Q: What surface does the binder cover? The target is the FAD assembly factor SdhE from Alphaproteobacteria, and the binder is an antibody Fv.

Target: MINYKNNLKKKILFRLIYTGTKESDILFKKYFINKIEDFNLEELNTIIQILSEFSDTEILSLLKKETINNKYDSFINKIIEK

Starting Fv: VH: QVQLQQWGAGLLKPSETLSLTCAVYGVSSGIYRLYWIRQPPGKGLEWIGEINQSGRTNYNPSLKSRVTISVDTSKNQFSLKLSSVTAADTAVYYCARIDVRDISGRRIMDIIWGQGTMVTVSS VL: DIQMTQSPSSLSASVGDRVTITCRASQSGSSLLNWYQQKPGKAPKLLIYALDNLASGVPSRFSGSGSGTDFTLTISSLQPEDFATYYCQQISPDSRTFGQGTKLEIK

The two are predicted to dock like this:
Amino acid sequence: MINYKNNLKKKILFRLIYTGTKESDILFKKYFINKIEDFNLEELNTIIQILSEFSDTEILSLLKKETINNKYDSFINKIIEK
Amino acid sequence: QVQLQQWGAGLLKPSETLSLTCAVYGVSSGIYRLYWIRQPPGKGLEWIGEINQSGRTNYNPSLKSRVTISVDTSKNQFSLKLSSVTAADTAVYYCARIDVRDISGRRIMDIIWGQGTMVTVSS
Amino acid sequence: DIQMTQSPSSLSASVGDRVTITCRASQSGSSLLNWYQQKPGKAPKLLIYALDNLASGVPSRFSGSGSGTDFTLTISSLQPEDFATYYCQQISPDSRTFGQGTKLEIK
Repeated sequence: MINYKNNLKKKILFRLIYTGTKESDILFKKYFINKIEDFNLEELNTIIQILSEFSDTEILSLLKKETINNKYDSFINKIIEK
Repeated sequence: QVQLQQWGAGLLKPSETLSLTCAVYGVSSGIYRLYWIRQPPGKGLEWIGEINQSGRTNYNPSLKSRVTISVDTSKNQFSLKLSSVTAADTAVYYCARIDVRDISGRRIMDIIWGQGTMVTVSS
Repeated sequence: DIQMTQSPSSLSASVGDRVTITCRASQSGSSLLNWYQQKPGKAPKLLIYALDNLASGVPSRFSGSGSGTDFTLTISSLQPEDFATYYCQQISPDSRTFGQGTKLEIK
């Protein structure tokens, strides 16, 4: 459990620390990286799913509320509020 | 494939500004970061700072007031300026490029180093 | 600021020995960690990135592990070419702090 949770955090960090645009660098830090220690296991799994399904540009669009994904909308709204 | 070459003045007097340039040769796609690090003679590695693809810089807090890293994208070059040098700034300075690529569902990191420049700050 | 403390600062070992070098972060928190090998007069060489990923061209006798504040580089069977100084480097969102290094000498 703890090793699995830590492995998820490592994968998320490695994916999000290294981005290709200024906007993704800023927003991924604000909404994911800075909060990484505060996510529970379910939330970490959801983040992994989002990162596997969407490009950086698509994720940015979701975080900025320019697009809405029905599957993840509730989670995105939760992330943005924190 | 990707190669880095660095140059700049290797002998400085106290209070001068250290200025080094690093050229990046070769084609690389994907995400990258450009580092400067240094190593005083007989001592360990010290990270000076970096600049990413978006132009965002991050500096070592102990050097931040004196450090500027910048990029000239038209020449594929990036530079280090370190102001108000003292003898404590005597070191070998390295530039480096960190490449991050996604291959077959795995994220791969490679680092390419410049050849190093010995900078001596005389009294 | 996060400080990285390596242990031991130096060590001697024989060819074939299992060698363990540790790195401890001054603060707990999620971060990545890289390991580097440096031979005299040369730029550092990446060995391990993001805690446990073997860099291209690095022999499988090298491995990395750890979490939280404690991290380990292991050489499972020491070879003559492995004499060098080894550095860890913490990778956090805004910091890239190196440990002070571990000098490995081969008997």

A: It covers a largely helical patch where L13, F14, I17 and the loop residue Y18 are flanked by charged K10, D25, K29 and E37. Numbering is sequential along each chain; binder residues are marked VH or VL, and the rest are the target's. All structures and outcomes here are computed, and none is confirmed by experiment.

Q: What happens with VH R107L and VL L51E?

A: VH R107, in CDR-H3, hydrogen-bonds to the backbone of F14, R15 and Y18, while VL L51 rests against K10. Predicted binding is far weaker than for the starting Fv, which remains the parent. No reliable pose emerges, but leucine's side chain cannot make those hydrogen bonds, a plausible cost.

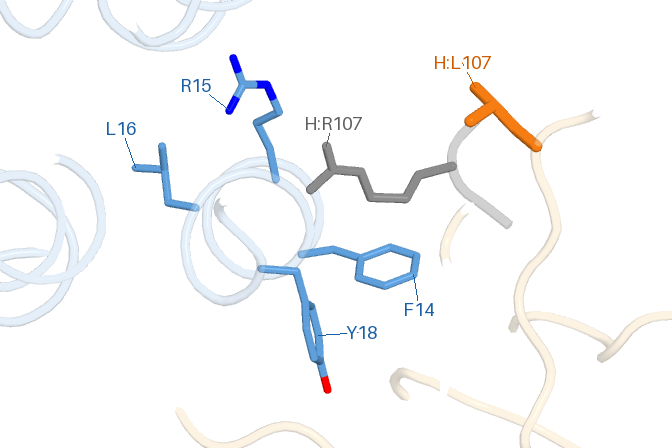
VH R107L is laid onto the parent's pose near F14, R15 and Y18, with the old side chain gray, the new one orange and target residues blue. Only one of the repeated predictions is pictured each time, with dashes for its possible hydrogen bonds; the text follows the consensus of the predictions, so the two can differ.

Q: How about VH I31S with VH Q53L?

A: VH I31, in CDR-H1, lies against Y18 and T19, and VH Q53 grazes T19 and G20. The pair is predicted to diminish binding greatly. Neither new residue holds a steady contact, and CDR-H2 loses its bonds to D25, suggesting a loosened grip around the target's loop.

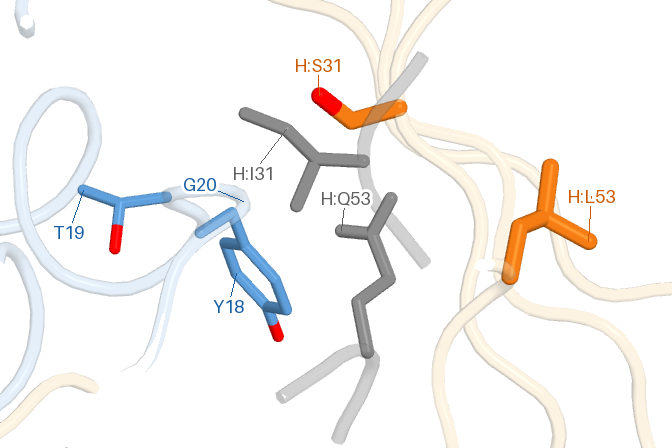
VH I31S and VH Q53L appear beside Y18, T19 and G20.

Q: And VH R56H with VL D94N?

A: Both original residues form salt bridges, VH R56 with D25 and VL D94 with K29. Predicted binding is much weaker. The pose is uncertain, though removing two complementary charges may be responsible.

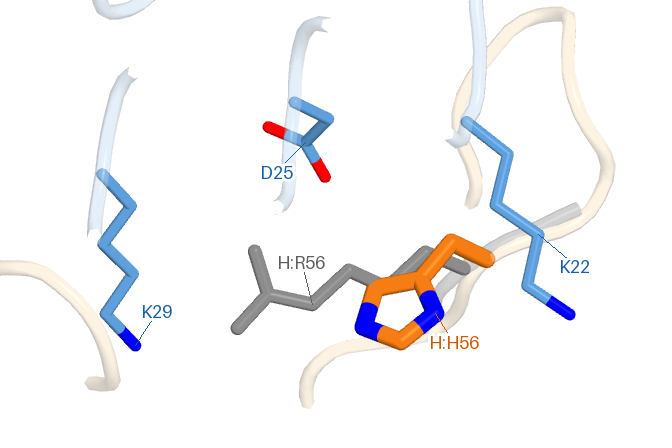
VH R56H is overlaid on the parent's pose near K22, D25 and K29.

Q: What do VL S31P and VL A50L do?

A: VL S31 brushes L13, and VL A50, in CDR-L2, sits against F14. Together the substitutions are predicted to diminish binding sharply. This design cannot be placed with confidence; proline might distort CDR-L1, or leucine might crowd F14.

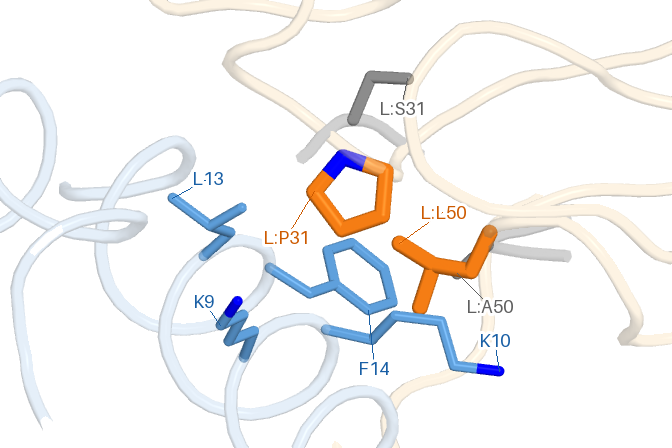
VL A50L and VL S31P are shown with K10, L13 and F14.

Q: What about VH S54M with VL S31G?

A: VH S54, in CDR-H2, contacts T21 and K22, whereas VL S31 hardly reaches L13. Predicted binding is far weaker. Methionine adds G20 and D25, and glycine grazes K10, but VL S30 loses a hydrogen bond to E37. A more flexible CDR-L1 could contribute, though the contacts leave the size of the drop unexplained.

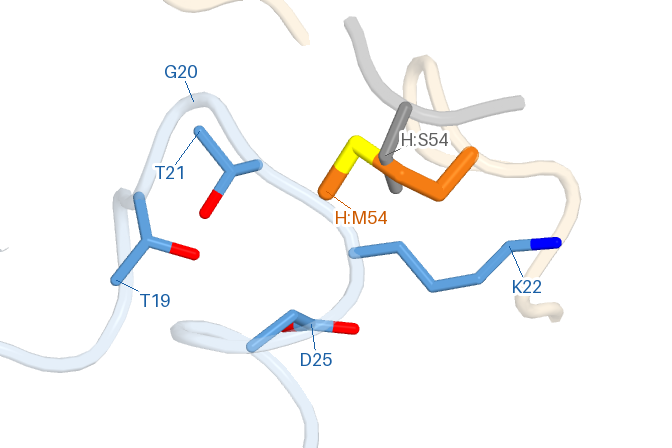
VH S54M is drawn among G20, T21, K22 and D25.

Q: How does VH R56K fare with VL S31N?

A: In the parent, VH R56 pairs with D25 near the like-charged K29, and VL S31 skims L13. This design's predicted binding is much weaker. Lysine keeps the charge, and without a dependable pose the cause is unclear.

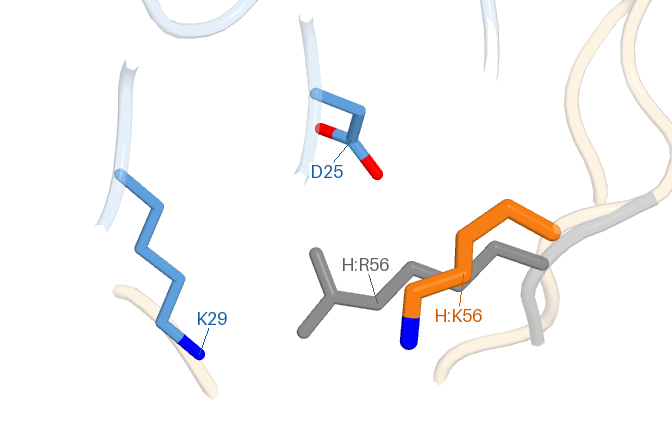
VH R56K is superimposed on the parent's pose beside D25 and K29.

Q: What does VL P93W do?

A: VL P93, in CDR-L3, touches K29 and I33. The substitution is predicted to boost binding, and this design becomes the parent. Tryptophan keeps both contacts and adds L16, I17 and D25, while VH R56 trades its D25 salt bridge for simple packing. The broad ring probably fills a partly hydrophobic space that proline leaves open.

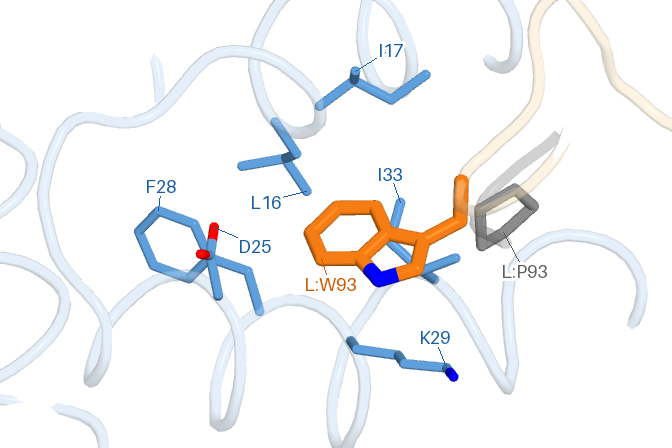
VL P93W is shown with L16, I17, D25, K29 and I33.

Q: And VH R107L with VL A50V?

A: VH R107 bonds to the backbone of F14, R15 and Y18, and VL A50 meets F14. Predicted binding is far weaker than the new parent's. Both replacements touch only F14; VH N52 loses its D25 hydrogen bond, although VH R56 regains its salt bridge. Missing backbone bonds or extra bulk at VL position 50 could explain this.

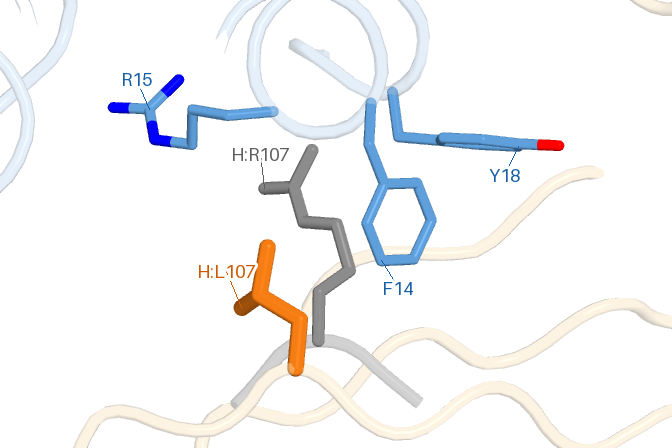
VH R107L appears with F14, R15 and Y18.

Q: What about VH R107M with VL L32F?

A: VH R107 lies along F14 and R15 as it makes those bonds, and VL L32, in CDR-L1, contacts K10, L13 and F14. The pair is predicted to diminish binding greatly. Both replacements preserve the packing, but the backbone bonds vanish, VL W93 loses L16 and VL D94 loses its K29 salt bridge. Hydrophobic contact seems a poor replacement for arginine's bonds, though phenylalanine may share the blame.

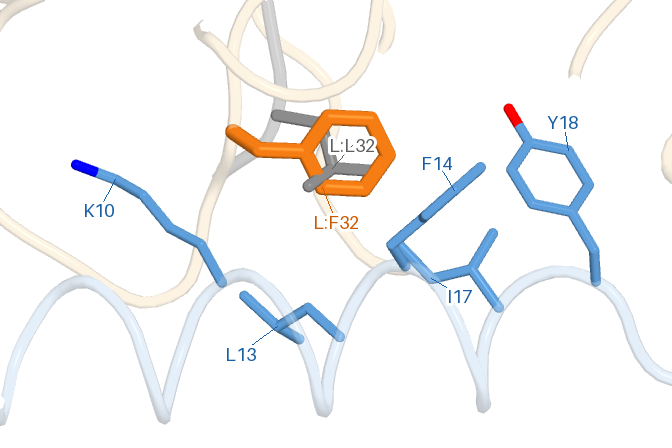
VL L32F is drawn near K10, L13, F14 and I17.

Q: How does VH I31V compare?

A: VH I31 rests on Y18 and T19. Predicted binding is essentially unchanged, and the parent keeps isoleucine. Valine reaches both residues, so a smaller branched hydrophobic side chain apparently suffices.

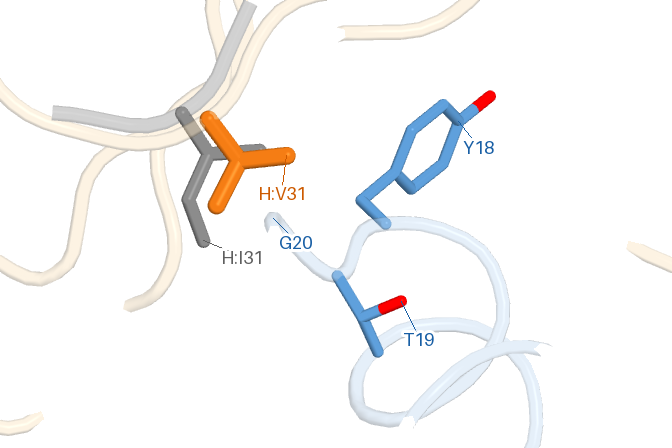
VH I31V is shown beside Y18, T19 and G20.

Q: What happens with VL S30L and VL S92T?

A: VL S30, in CDR-L1, touches K9 and hydrogen-bonds to E37, while VL S92 grazes I17. Predicted binding is stronger, and both substitutions enter the parent. Leucine gives up E37 to nestle among K9, K10, L13 and I36; threonine still only grazes I17. Elsewhere, VH S54 gains a bond to the K22 backbone and VL L51 loses K10. Leucine's wider packing may help, but its effect is not isolated.

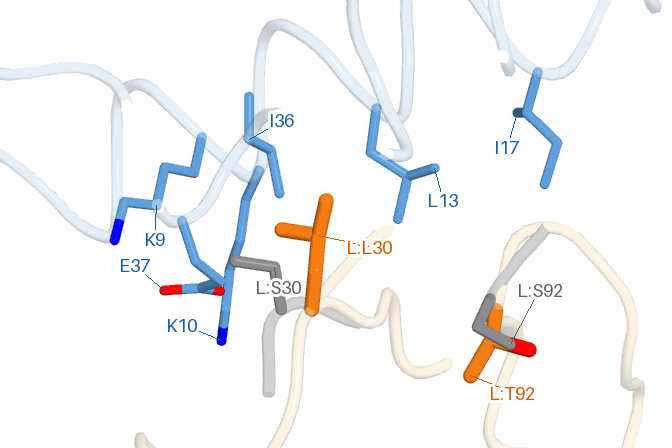
VL S30L and VL S92T appear with K9, K10, L13, I17, I36 and E37.

Q: And VL L30S with VL I91T?

A: VL L30 holds the contacts just described, and VL I91 lightly meets L13, I17 and Y18. These substitutions are predicted to diminish binding. Serine keeps L13 and bonds to E37 through its backbone, threonine just reaches Y18, and CDR-H2 loses contacts. This fits a preference for hydrophobic bulk at either position or both.

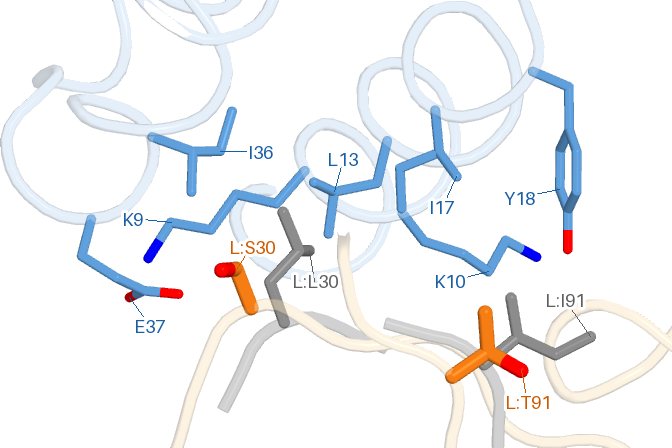
VL L30S and VL I91T are drawn with K10, L13, I17, Y18, I36 and E37.

Q: What do VH R107W and VL S31A do?

A: In this parent, VH R107 bonds to the backbone of F14 and R15, and VL S31 skims K10 and L13. Predicted binding is weaker. Tryptophan lies against F14 and R15 without those bonds, alanine keeps the faint contacts, and VH R33 loses its bond to the T19 backbone. New packing between VH V100 and F14 apparently fails to compensate.

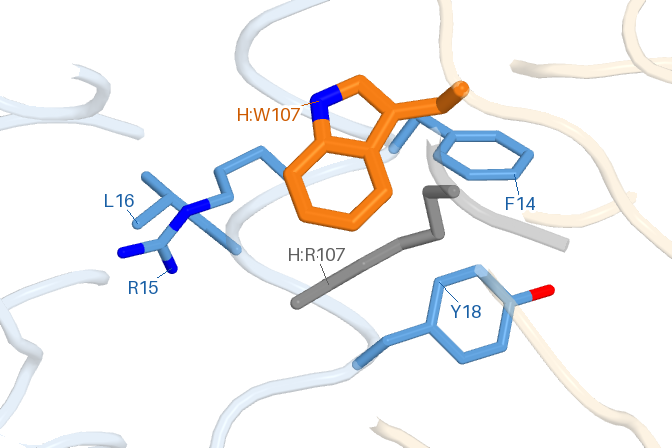
VH R107W is shown near F14, R15 and Y18.

Q: How about VL T92S with VL W93S?

A: VL T92 brushes I17, while VL W93 spans L16, I17, D25, K29 and I33. The pair is predicted to diminish binding severely. Neither serine keeps a steady contact, and VL L30 loses K9, K10 and L13, although VL L32 gains I17 and VL L51 gains K10. Losing the ring probably matters most, given the effect of VL P93W alone.

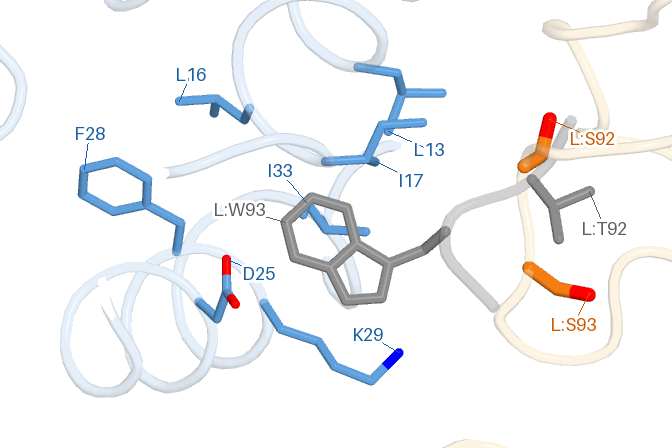
VL W93S and VL T92S appear among L16, I17, D25, K29 and I33.

Q: And VH N52S with VL S95L?

A: VH N52, in CDR-H2, hydrogen-bonds to D25, and VL S95, in CDR-L3, has no lasting target contact. Predicted binding is stronger, so both substitutions are carried forward. Neither new residue steadily touches the target, but VL W93 now reaches L13. The loops may settle differently; direct contacts do not explain the gain or show which substitution matters.

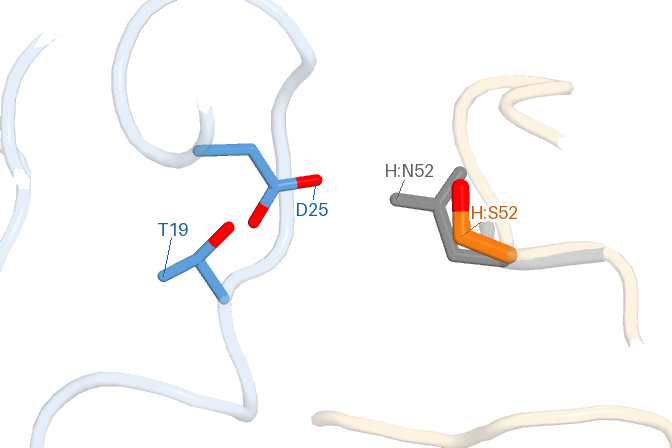
VH N52S is drawn beside T19 and D25.

Q: What about VH R56K with VH R107W?

A: VH R56 rests against K22 and D25, and VH R107 bonds to the backbone of F14, R15 and Y18. This combination is predicted to diminish binding. Lysine keeps its neighbours and adds a D25 salt bridge, but tryptophan touches only F14. Among other shifts, VH V100 and VH M109 gain F14, while VL W93 loses L13. The missing backbone bonds are again a likely cost.

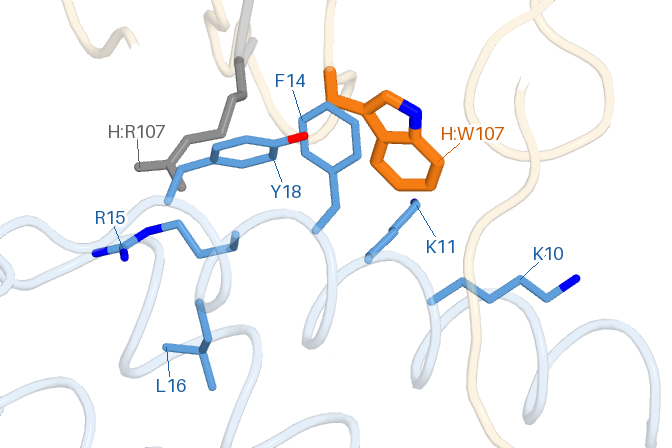
VH R107W is shown with K10, F14, R15 and Y18.

Q: Which design comes out best overall?

A: The one carrying VH N52S and VL S30L, S92T, P93W and S95L. Its predicted binding is far stronger than the starting Fv's, and its interface is modelled with confidence.

Final Fv: VH: QVQLQQWGAGLLKPSETLSLTCAVYGVSSGIYRLYWIRQPPGKGLEWIGEISQSGRTNYNPSLKSRVTISVDTSKNQFSLKLSSVTAADTAVYYCARIDVRDISGRRIMDIIWGQGTMVTVSS VL: DIQMTQSPSSLSASVGDRVTITCRASQSGLSLLNWYQQKPGKAPKLLIYALDNLASGVPSRFSGSGSGTDFTLTISSLQPEDFATYYCQQITWDLRTFGQGTKLEIK

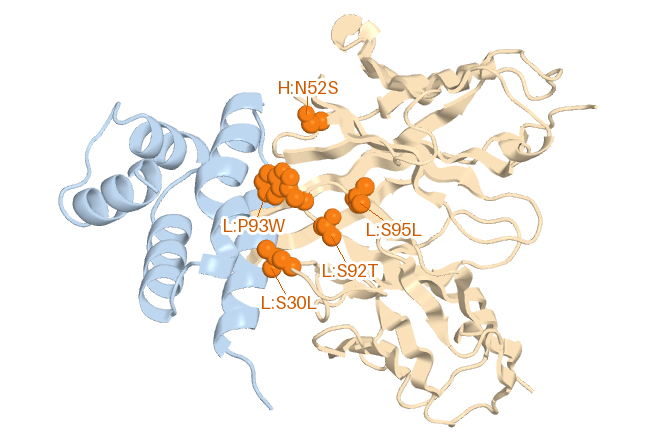
The whole final complex has the target in pale blue and the binder in pale orange, with side chains that differ from the start as orange spheres.

Q: What does this target want from a binder?

A: The predictions most clearly favor a large aromatic side chain, VL W93, against L13, L16, I17, D25, K29 and I33. They also favor hydrophobic cover nearby: VL L30 and VL L32 over K10 and L13, VL Y49 and a small VL A50 at F14, and isoleucine or valine at VH position 31 against Y18.

For polar contacts, they favor keeping VH R107 bonded to the target backbone despite nearby R15, VH S54 beside K22, VH R33 paired with D25, and acidic VL D94 paired with K29. They argue against shrinking VL W93 to serine, enlarging VL A50, replacing VL S31 or making VH R107 hydrophobic, although each warning rests on paired substitutions.